The target is the putative bacterial metal-dependent hydrolase DDY49_02375: MEDLRYPIGQFVLPEEISQDTIEQWINELEGIPQELQDAIVGLNDEQLDTSYRPDGWTLRQVVHHLADGNINAYIRFKLALTEDEPIIVPFNEERWADLSDSVELRPEVSVSLLRVLHKRWVKTLRGLNQEDFQRSFIHPEGGKTELRKALGFFVWHGKHHIAHITSFRNRKGI

The starting design is a 73-residue minibinder: SLEEEKKEVIAEGSEALKANGVNYGGPAQISEHAGTPAEKLLQSALRAFLRAVRAGDLDEARRVIADYLREIQ

The two are predicted to dock like this:
């Protein structure tokens, strides 16, 4: 039985978050825009507009969702670094994914956005010390979240959605 | 301050959910393509909670969590 919703499993927070773990996560985050490009190479519009699972988003929507999510994540990181445990504003992912850019735009536009966003994000992260990574933001739904844990989650989140695309391609032989 | 009160209500809600076995793992796991009735019920409650907190109606925010917990019993 294949888990179409969680092809790489749900996010599991490791018991210990060492400096080496943080460095590895930053390196993985830096690679996500290229991994996304590689995942969509050669797909035509018909394939892009196919849902990765029943009642799920199309591959096109998944790509644009990654850009939307990482824009918000980038903002949350900077808010947590510049304010004292700020309450962040969550976004309605489903409603955002139904907007015209998410349903119609070439996915390469969002890959390009992610490339430059991740350059700035990674630069910021590599300038942080251990105390900075213990700073938090407050998610109204999820509560207090330390930046080191948020980093691990957003690395997983990027790979999670890339796996939606790659798993679909494997199942369809494309 | 109102901001500190909002943070307290958020922490109370998060702890109440956790104490009752509601585990949503992180912000994105609940909101991603919620499909089961249980996931939809939780998502609906969390959206109402968010709306109340943003409006500063902290009594309503507390009531939303309490009502949800009662509903799942």
């Amino acid at each position: 039985m294949e888990d179409l919703r969680y092809p790489i499993g749900q996010f599991v927070l490791p018991e210990e978050i060492s400096q080496d773990t943080i460095e590895q996560w930053i390196n993985e985050l830096e690679g996500i825009p290229q991994e996304l490009q590689d995942a969509i190479v050669g797909l035509n519009d018909e394939q892009l507009d196919t849902s990765y699972r029943p009642d799920g988003w199309t591959l096109r929507q998944v790509v644009h969702h990654l850009a939307d999510g990482n824009i918000n994540a980038y903002i949350r990181f900077k808010l947590a670094l510049t304010e004292d445990e700020p309450i962040i504003v969550p976004f309605n992912e489903e409603r955002w994914a139904d907007l015209s850019d998410s349903v119609e735009l070439r996915p390469e536009v969002s890959v390009s956005l992610l490339r430059v966003l991740h350059k700035r994000w990674v630069k910021t992260l590599r300038g942080l010390n251990q105390e900075d990574f213990q700073r938090s933001f407050i998610h109204p739904e999820g509560g207090k979240t330390e930046l080191r844990k948020a980093l691990g989650f957003f690395v997983w989140h990027g790979k999670h959605h890339i796996a939606h695309i790659t798993s679909f391609r494997n199942r369809k032989g494309i | 301050s109102l901001e500190e009160e909002k943070k307290e209500v958020i922490a109370e809600g998060s702890e109440a959910l956790k104490a009752n076995g509601v585990n949503y793992g992180g912000p994105a796991q609940i909101s991603e393509h919620a499909g089961t009735p249980a996931e939809k019920l939780l998502q609906s409650a969390l959206r109402a909670f968010l709306r109340a907190v943003r409006a500063g109606d902290l009594d309503e925010a507390r009531r939303v969590i309490a009502d949800y917990l009662r509903e799942i019993q």

The binder's first helix lies against target I87, I138 and P140, and its second meets target F153, E93 and several histidines. Its third helix reaches target R5, E94, P90 and E141. Each effect described here reflects how a model rates a predicted interface, so structures and outcomes alike are computed, not measured.

The first design makes the replacement G26F, at a binder loop glycine with no stable target contact. It scores above the start and becomes the parent sequence, the best so far and the base for further changes. The new ring rests against target F11, T145, K149, A150 and F153, probably burying a largely nonpolar patch that glycine leaves open.

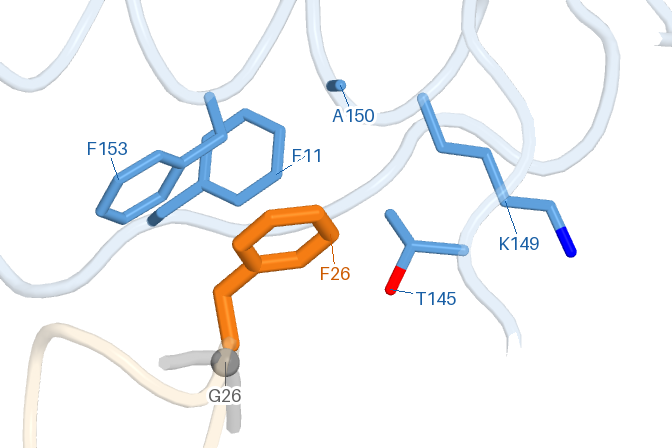
G26F beside target F11, T145, K149, A150 and F153, with the old side chain gray, the new one orange and target residues blue. In every panel, a dashed line is a polar contact in that particular model; the description keeps to bonds found in a majority of the models.

K7Y/F26W/P27H changes that ring along with binder P27, which touches target H139, and binder K7, which hydrogen-bonds to the backbone of target D84 and E85 and lies along I87 and I138. The design scores far below the parent sequence and is dropped. The model cannot place it reliably on the target, so no single replacement can be blamed.

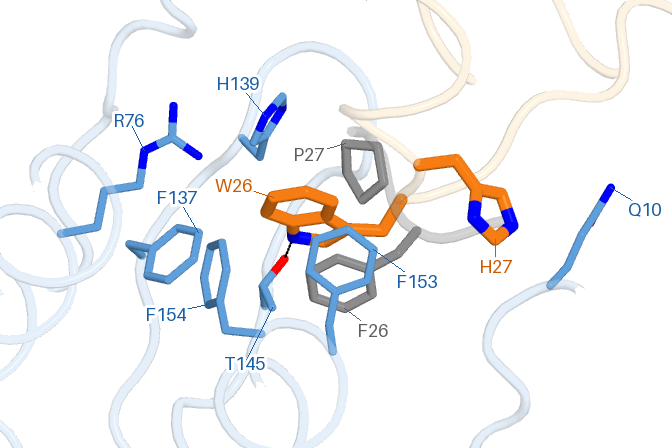
F26W and P27H, with target residues including F137, H139, F153 and F154.

F26A trims the ring covering the patch around target F11 and F153 to a methyl group. This scores below the parent sequence, so F26 stays. Alanine makes no lasting contact, and although binder Y24 now touches target G142, that apparently cannot replace the lost packing.

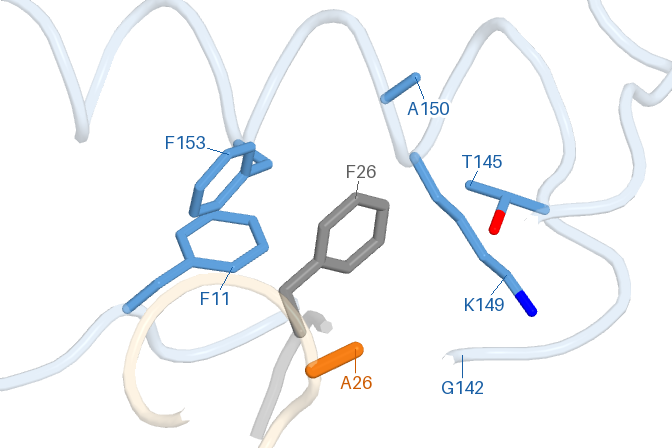
F26A with target F11, G142, T145, K149, A150 and F153.

In the second helix, E32I replaces a glutamate that hydrogen-bonds to target H160. The result is about level with the parent sequence, which keeps E32. Isoleucine only grazes target W57, E93, E94, H160 and H161, suggesting that the hydrogen bond brings little net benefit in this setting.

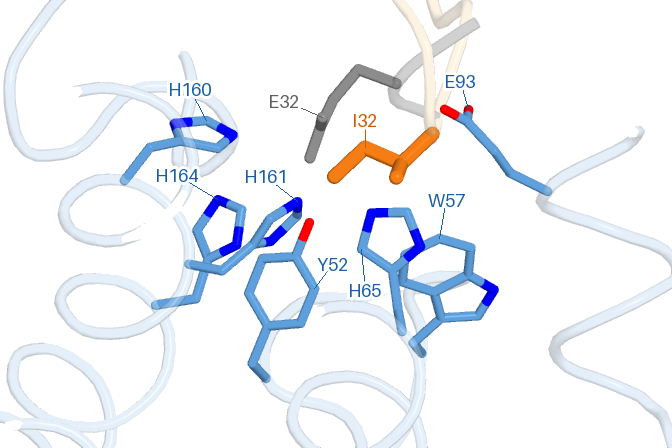
E32I among target residues including W57, E93, H160 and H161.

S14V/G35D alters two small residues: S14 in the first helix brushes target G142, and G35 in a loop brushes target R5. The pair scores far above the parent sequence, and both are carried forward. V14 settles against target G142, D35 forms salt bridges with target R5 and R53, and binder E32 gains a hydrogen bond to target H65. A carboxylate paired with two arginines is an appealing explanation, but the valine's packing may contribute too.

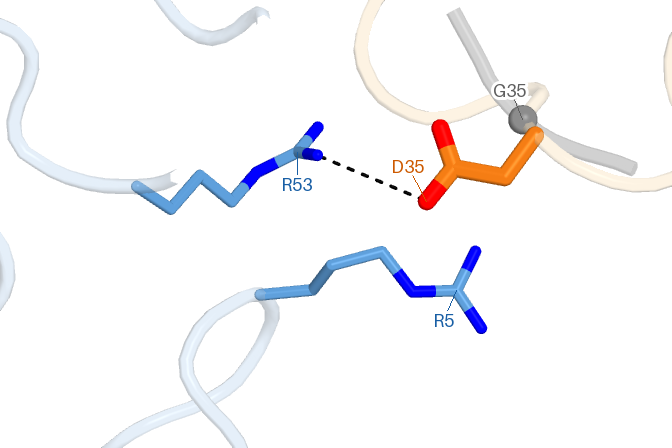
G35D with target R5 and R53.

Next comes I10R/Y24L/D35E. Binder I10 sits against target I87, I138 and P140, Y24 hydrogen-bonds to the backbone of target E141, and D35 holds the two arginines. Scoring far below the parent sequence, the design is set aside. It has no dependable predicted placement. Putting a charge into the nonpolar surroundings of position 10 is one plausible cost, though it cannot be separated from the other two changes.

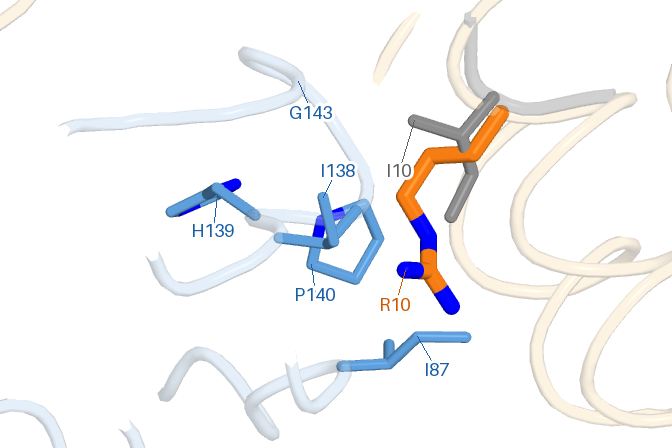
I10R, with the variant laid onto the earlier design's pose, near target I87, I138 and P140.

A28E replaces a second-helix alanine that touches target F153. It scores above the parent sequence and is adopted. Glutamate keeps that contact and adds a salt bridge to target R76, so the likely gain is a charge pair that alanine cannot make.

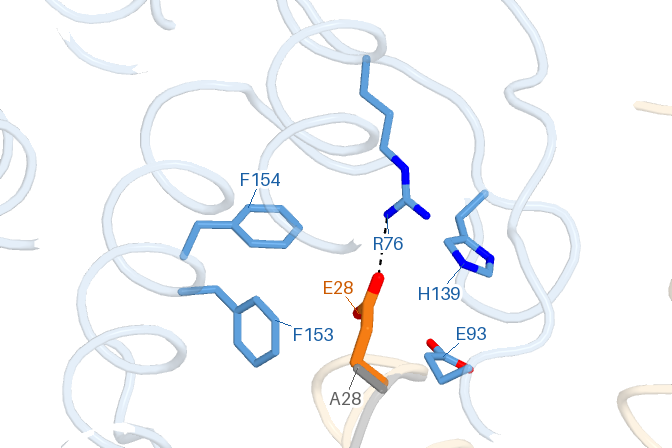
A28E with target R76, E93, H139, F153 and F154.

In Q29E/Q43R/R54L, the outgoing Q29 rests on target F153, Q43 hydrogen-bonds to target E94, and R54 just reaches target V89. This combination scores above the parent sequence, and all three replacements are kept. E29 only skims target Y6, Q10 and F153, while on the third helix R43 forms a salt bridge with target E94 and L54 packs against target V89. Either the charge pair or the nonpolar contact could help, and this design alone cannot distinguish them.

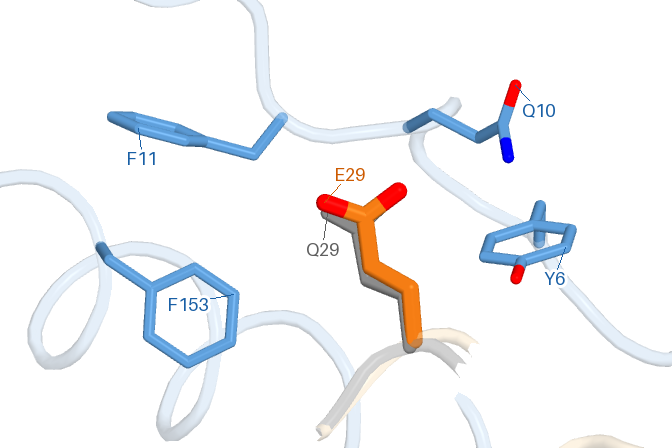
Q29E with target Y6, Q10, F11 and F153.

E28L/D35Q exchanges two acidic residues for neutral ones: E28 pairs with target R76, and D35 with target R5 and R53. The design lands far below the parent sequence, so both acids remain. L28 contacts target F137, A150, F153 and F154, and Q35 hydrogen-bonds to target R5, but their salt bridges are gone, as is the bond from binder E32 to target H65. The added nonpolar contact seems not to make up for these losses, although each replacement's share is unknown.

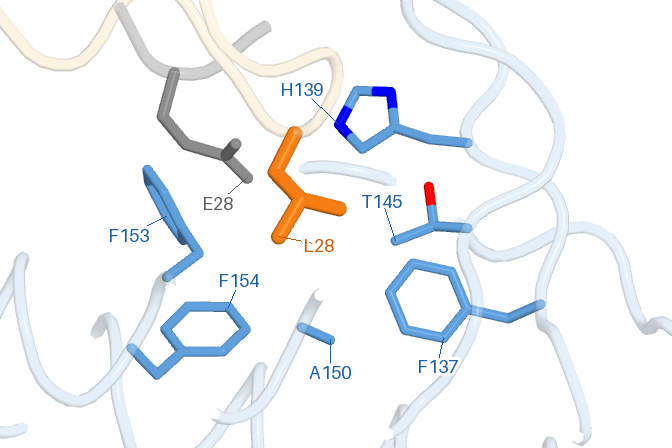
E28L, with the old binder laid onto the new pose, near target F137, A150, F153 and F154.

E29Q restores the starting residue where glutamate lightly touches target Y6, Q10 and F153. It scores on a par with the parent sequence, and E29 is retained. Glutamine regains its packing against target F153 to no evident advantage, so the position appears to accept either residue.

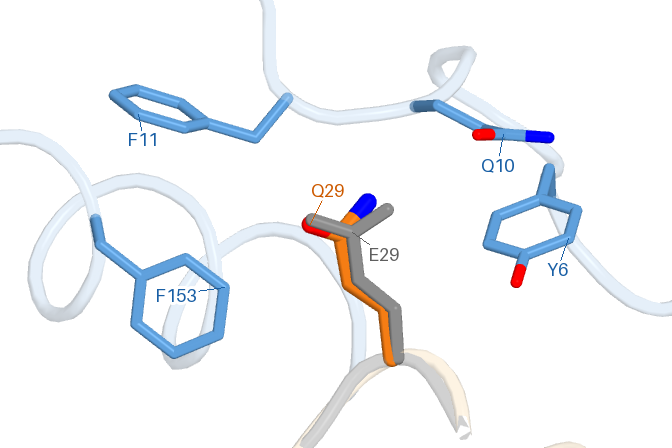
E29Q with target Y6, Q10, F11 and F153.

R43Q reverses another replacement, removing the arginine that pairs with target E94. The score is essentially unchanged, and R43 stays. Glutamine hydrogen-bonds to the same glutamate, which seems to serve equally well. Since neither single reversal matters much, R54L is the likeliest source of the trio's gain, though it is not tested alone.

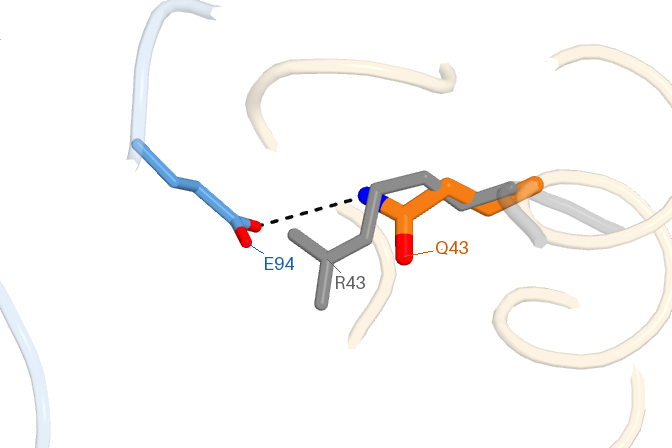
R43Q with target E94.

F26V puts a short, branched side chain in place of the ring that spans target F11, T145, K149, A150 and F153. It scores far below the parent sequence and is discarded. Valine reaches only target F153. Together with the alanine result, this suggests that nonpolar character is not enough and that the patch calls for phenylalanine's reach and flat shape.

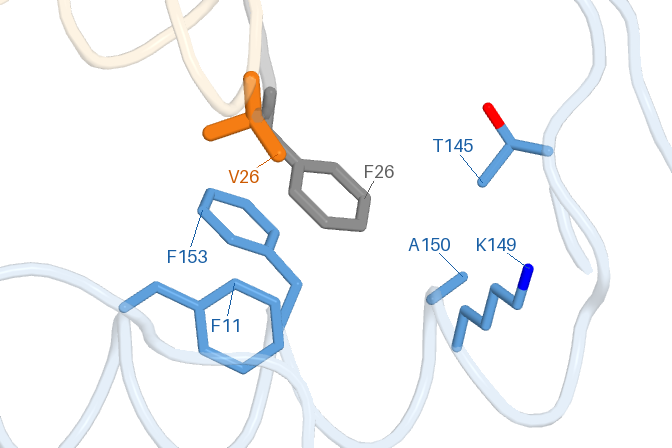
F26V with target F11, T145, K149, A150 and F153.

L50G removes a third-helix side chain that lies against target P90, P140 and E141. The design scores above the parent sequence and takes its place. Glycine hardly touches target P140 and E141, but binder R47 gains a salt bridge to target E93 and binder L54 now meets target P140. Glycine usually costs both packing and helix stability, so the benefit may be indirect, with the missing bulk letting its neighbours sit closer.

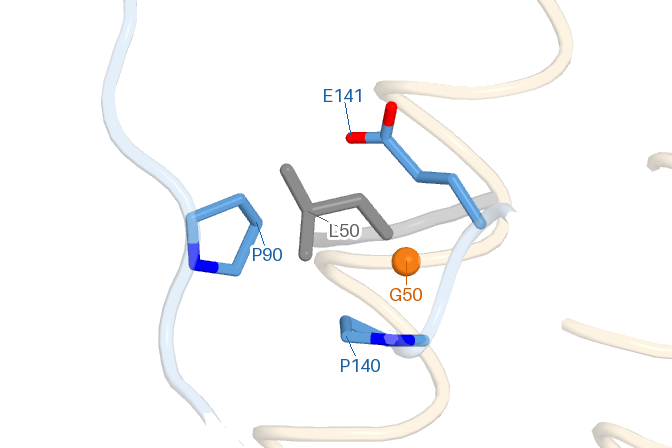
L50G with target P90, P140 and E141.

E3K/F49L changes a first-helix glutamate resting on target I87 and a third-helix phenylalanine in marginal contact with target P140. It scores below the parent sequence, and neither replacement is kept. L49 is just as marginal, while K3 hydrogen-bonds to the backbone of target D84. Binder K7 trades its backbone bonds to target D84 and E85 for a salt bridge with E85. The two lysines may compete for this target loop, though F49L could also disturb the binder's own packing.

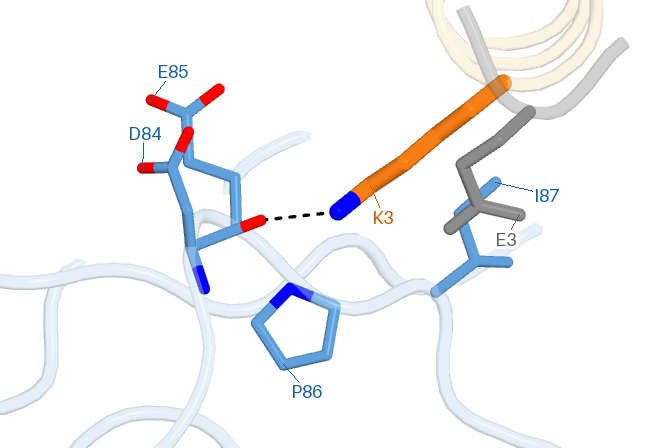
E3K with target D84, E85, P86 and I87.

P27A replaces a second-helix proline that contacts target H139, E141 and G142. It roughly ties with the parent sequence, which keeps P27. Alanine still meets target H139 and E141, so a small side chain seems sufficient here.

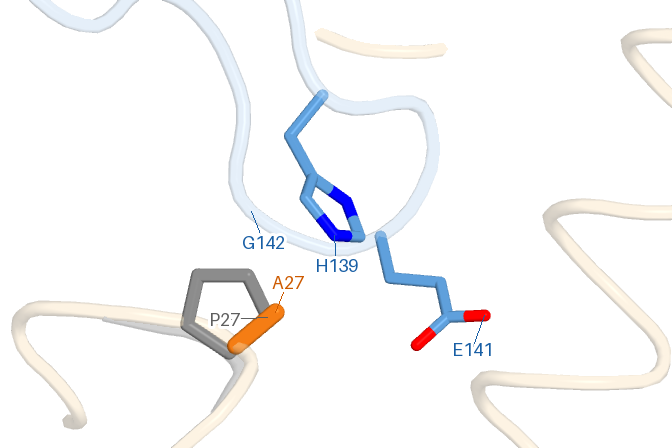
P27A with target H139, E141 and G142.

Y24F/L46E alters two binder residues at target E141: Y24 hydrogen-bonds to its backbone and L46 leans against it. The design scores far below the parent sequence and is not taken up. F24 has no persistent contact, E46 lies against target E141, and the binder shifts, with F26 losing target F11 and K149. Loss of the tyrosine hydroxyl and repulsion between glutamates are both plausible causes.

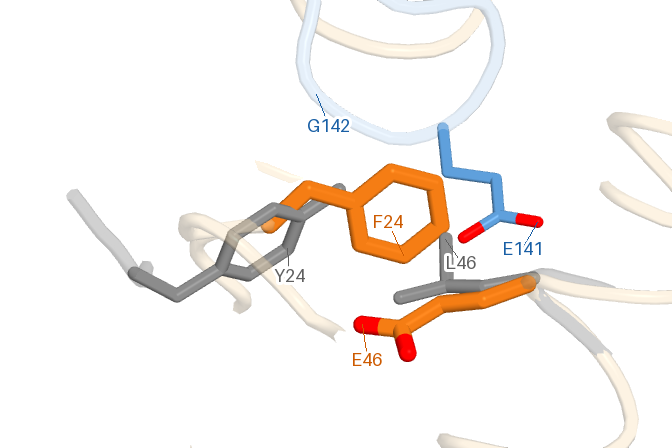
Y24F and L46E, with the old binder laid onto the new pose, beside target E141 and G142.

The best design overall carries S14V/G26F/A28E/Q29E/G35D/Q43R/L50G/R54L, scores far above the start and has a confidently predicted interface: SLEEEKKEVIAEGVEALKANGVNYGFPEEISEHADTPAEKLLRSALRAFGRAVLAGDLDEARRVIADYLREIQ

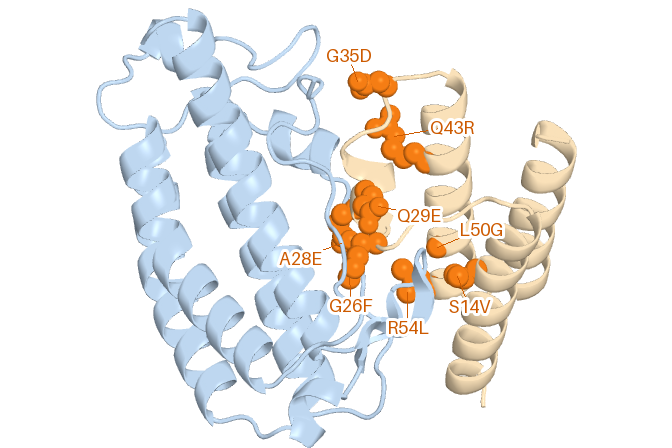
The whole final complex, with the target pale blue, the binder pale orange and side chains that differ from the start as orange spheres.

Against this target, the predictions favor a binder that combines well-fitted nonpolar packing with acids facing the target's arginines. The clearest preferences are phenylalanine at position 26, covering the patch around target F11 and F153, glutamate at 28, pairing with target R76, and glycine over leucine at 50. Aspartate at 35, facing target R5 and R53, valine at 14 against target G142, and leucine at 54 against target V89 and P140 are supported as parts of combined changes.

The predictions also favor keeping binder K7 and Y24 for their hydrogen bonds to the target backbone, and I10 and L46 for their packing, although this evidence likewise comes from grouped replacements. Positions 27, 29, 32 and 43 tolerate the single replacements tried. What to avoid is a small side chain at 26, neutralizing 28 and 35 together and, less certainly, a lysine at 3, a charge at 10, an acid at 46 beside target E141, or several bulkier rings at once at 7, 26 and 27.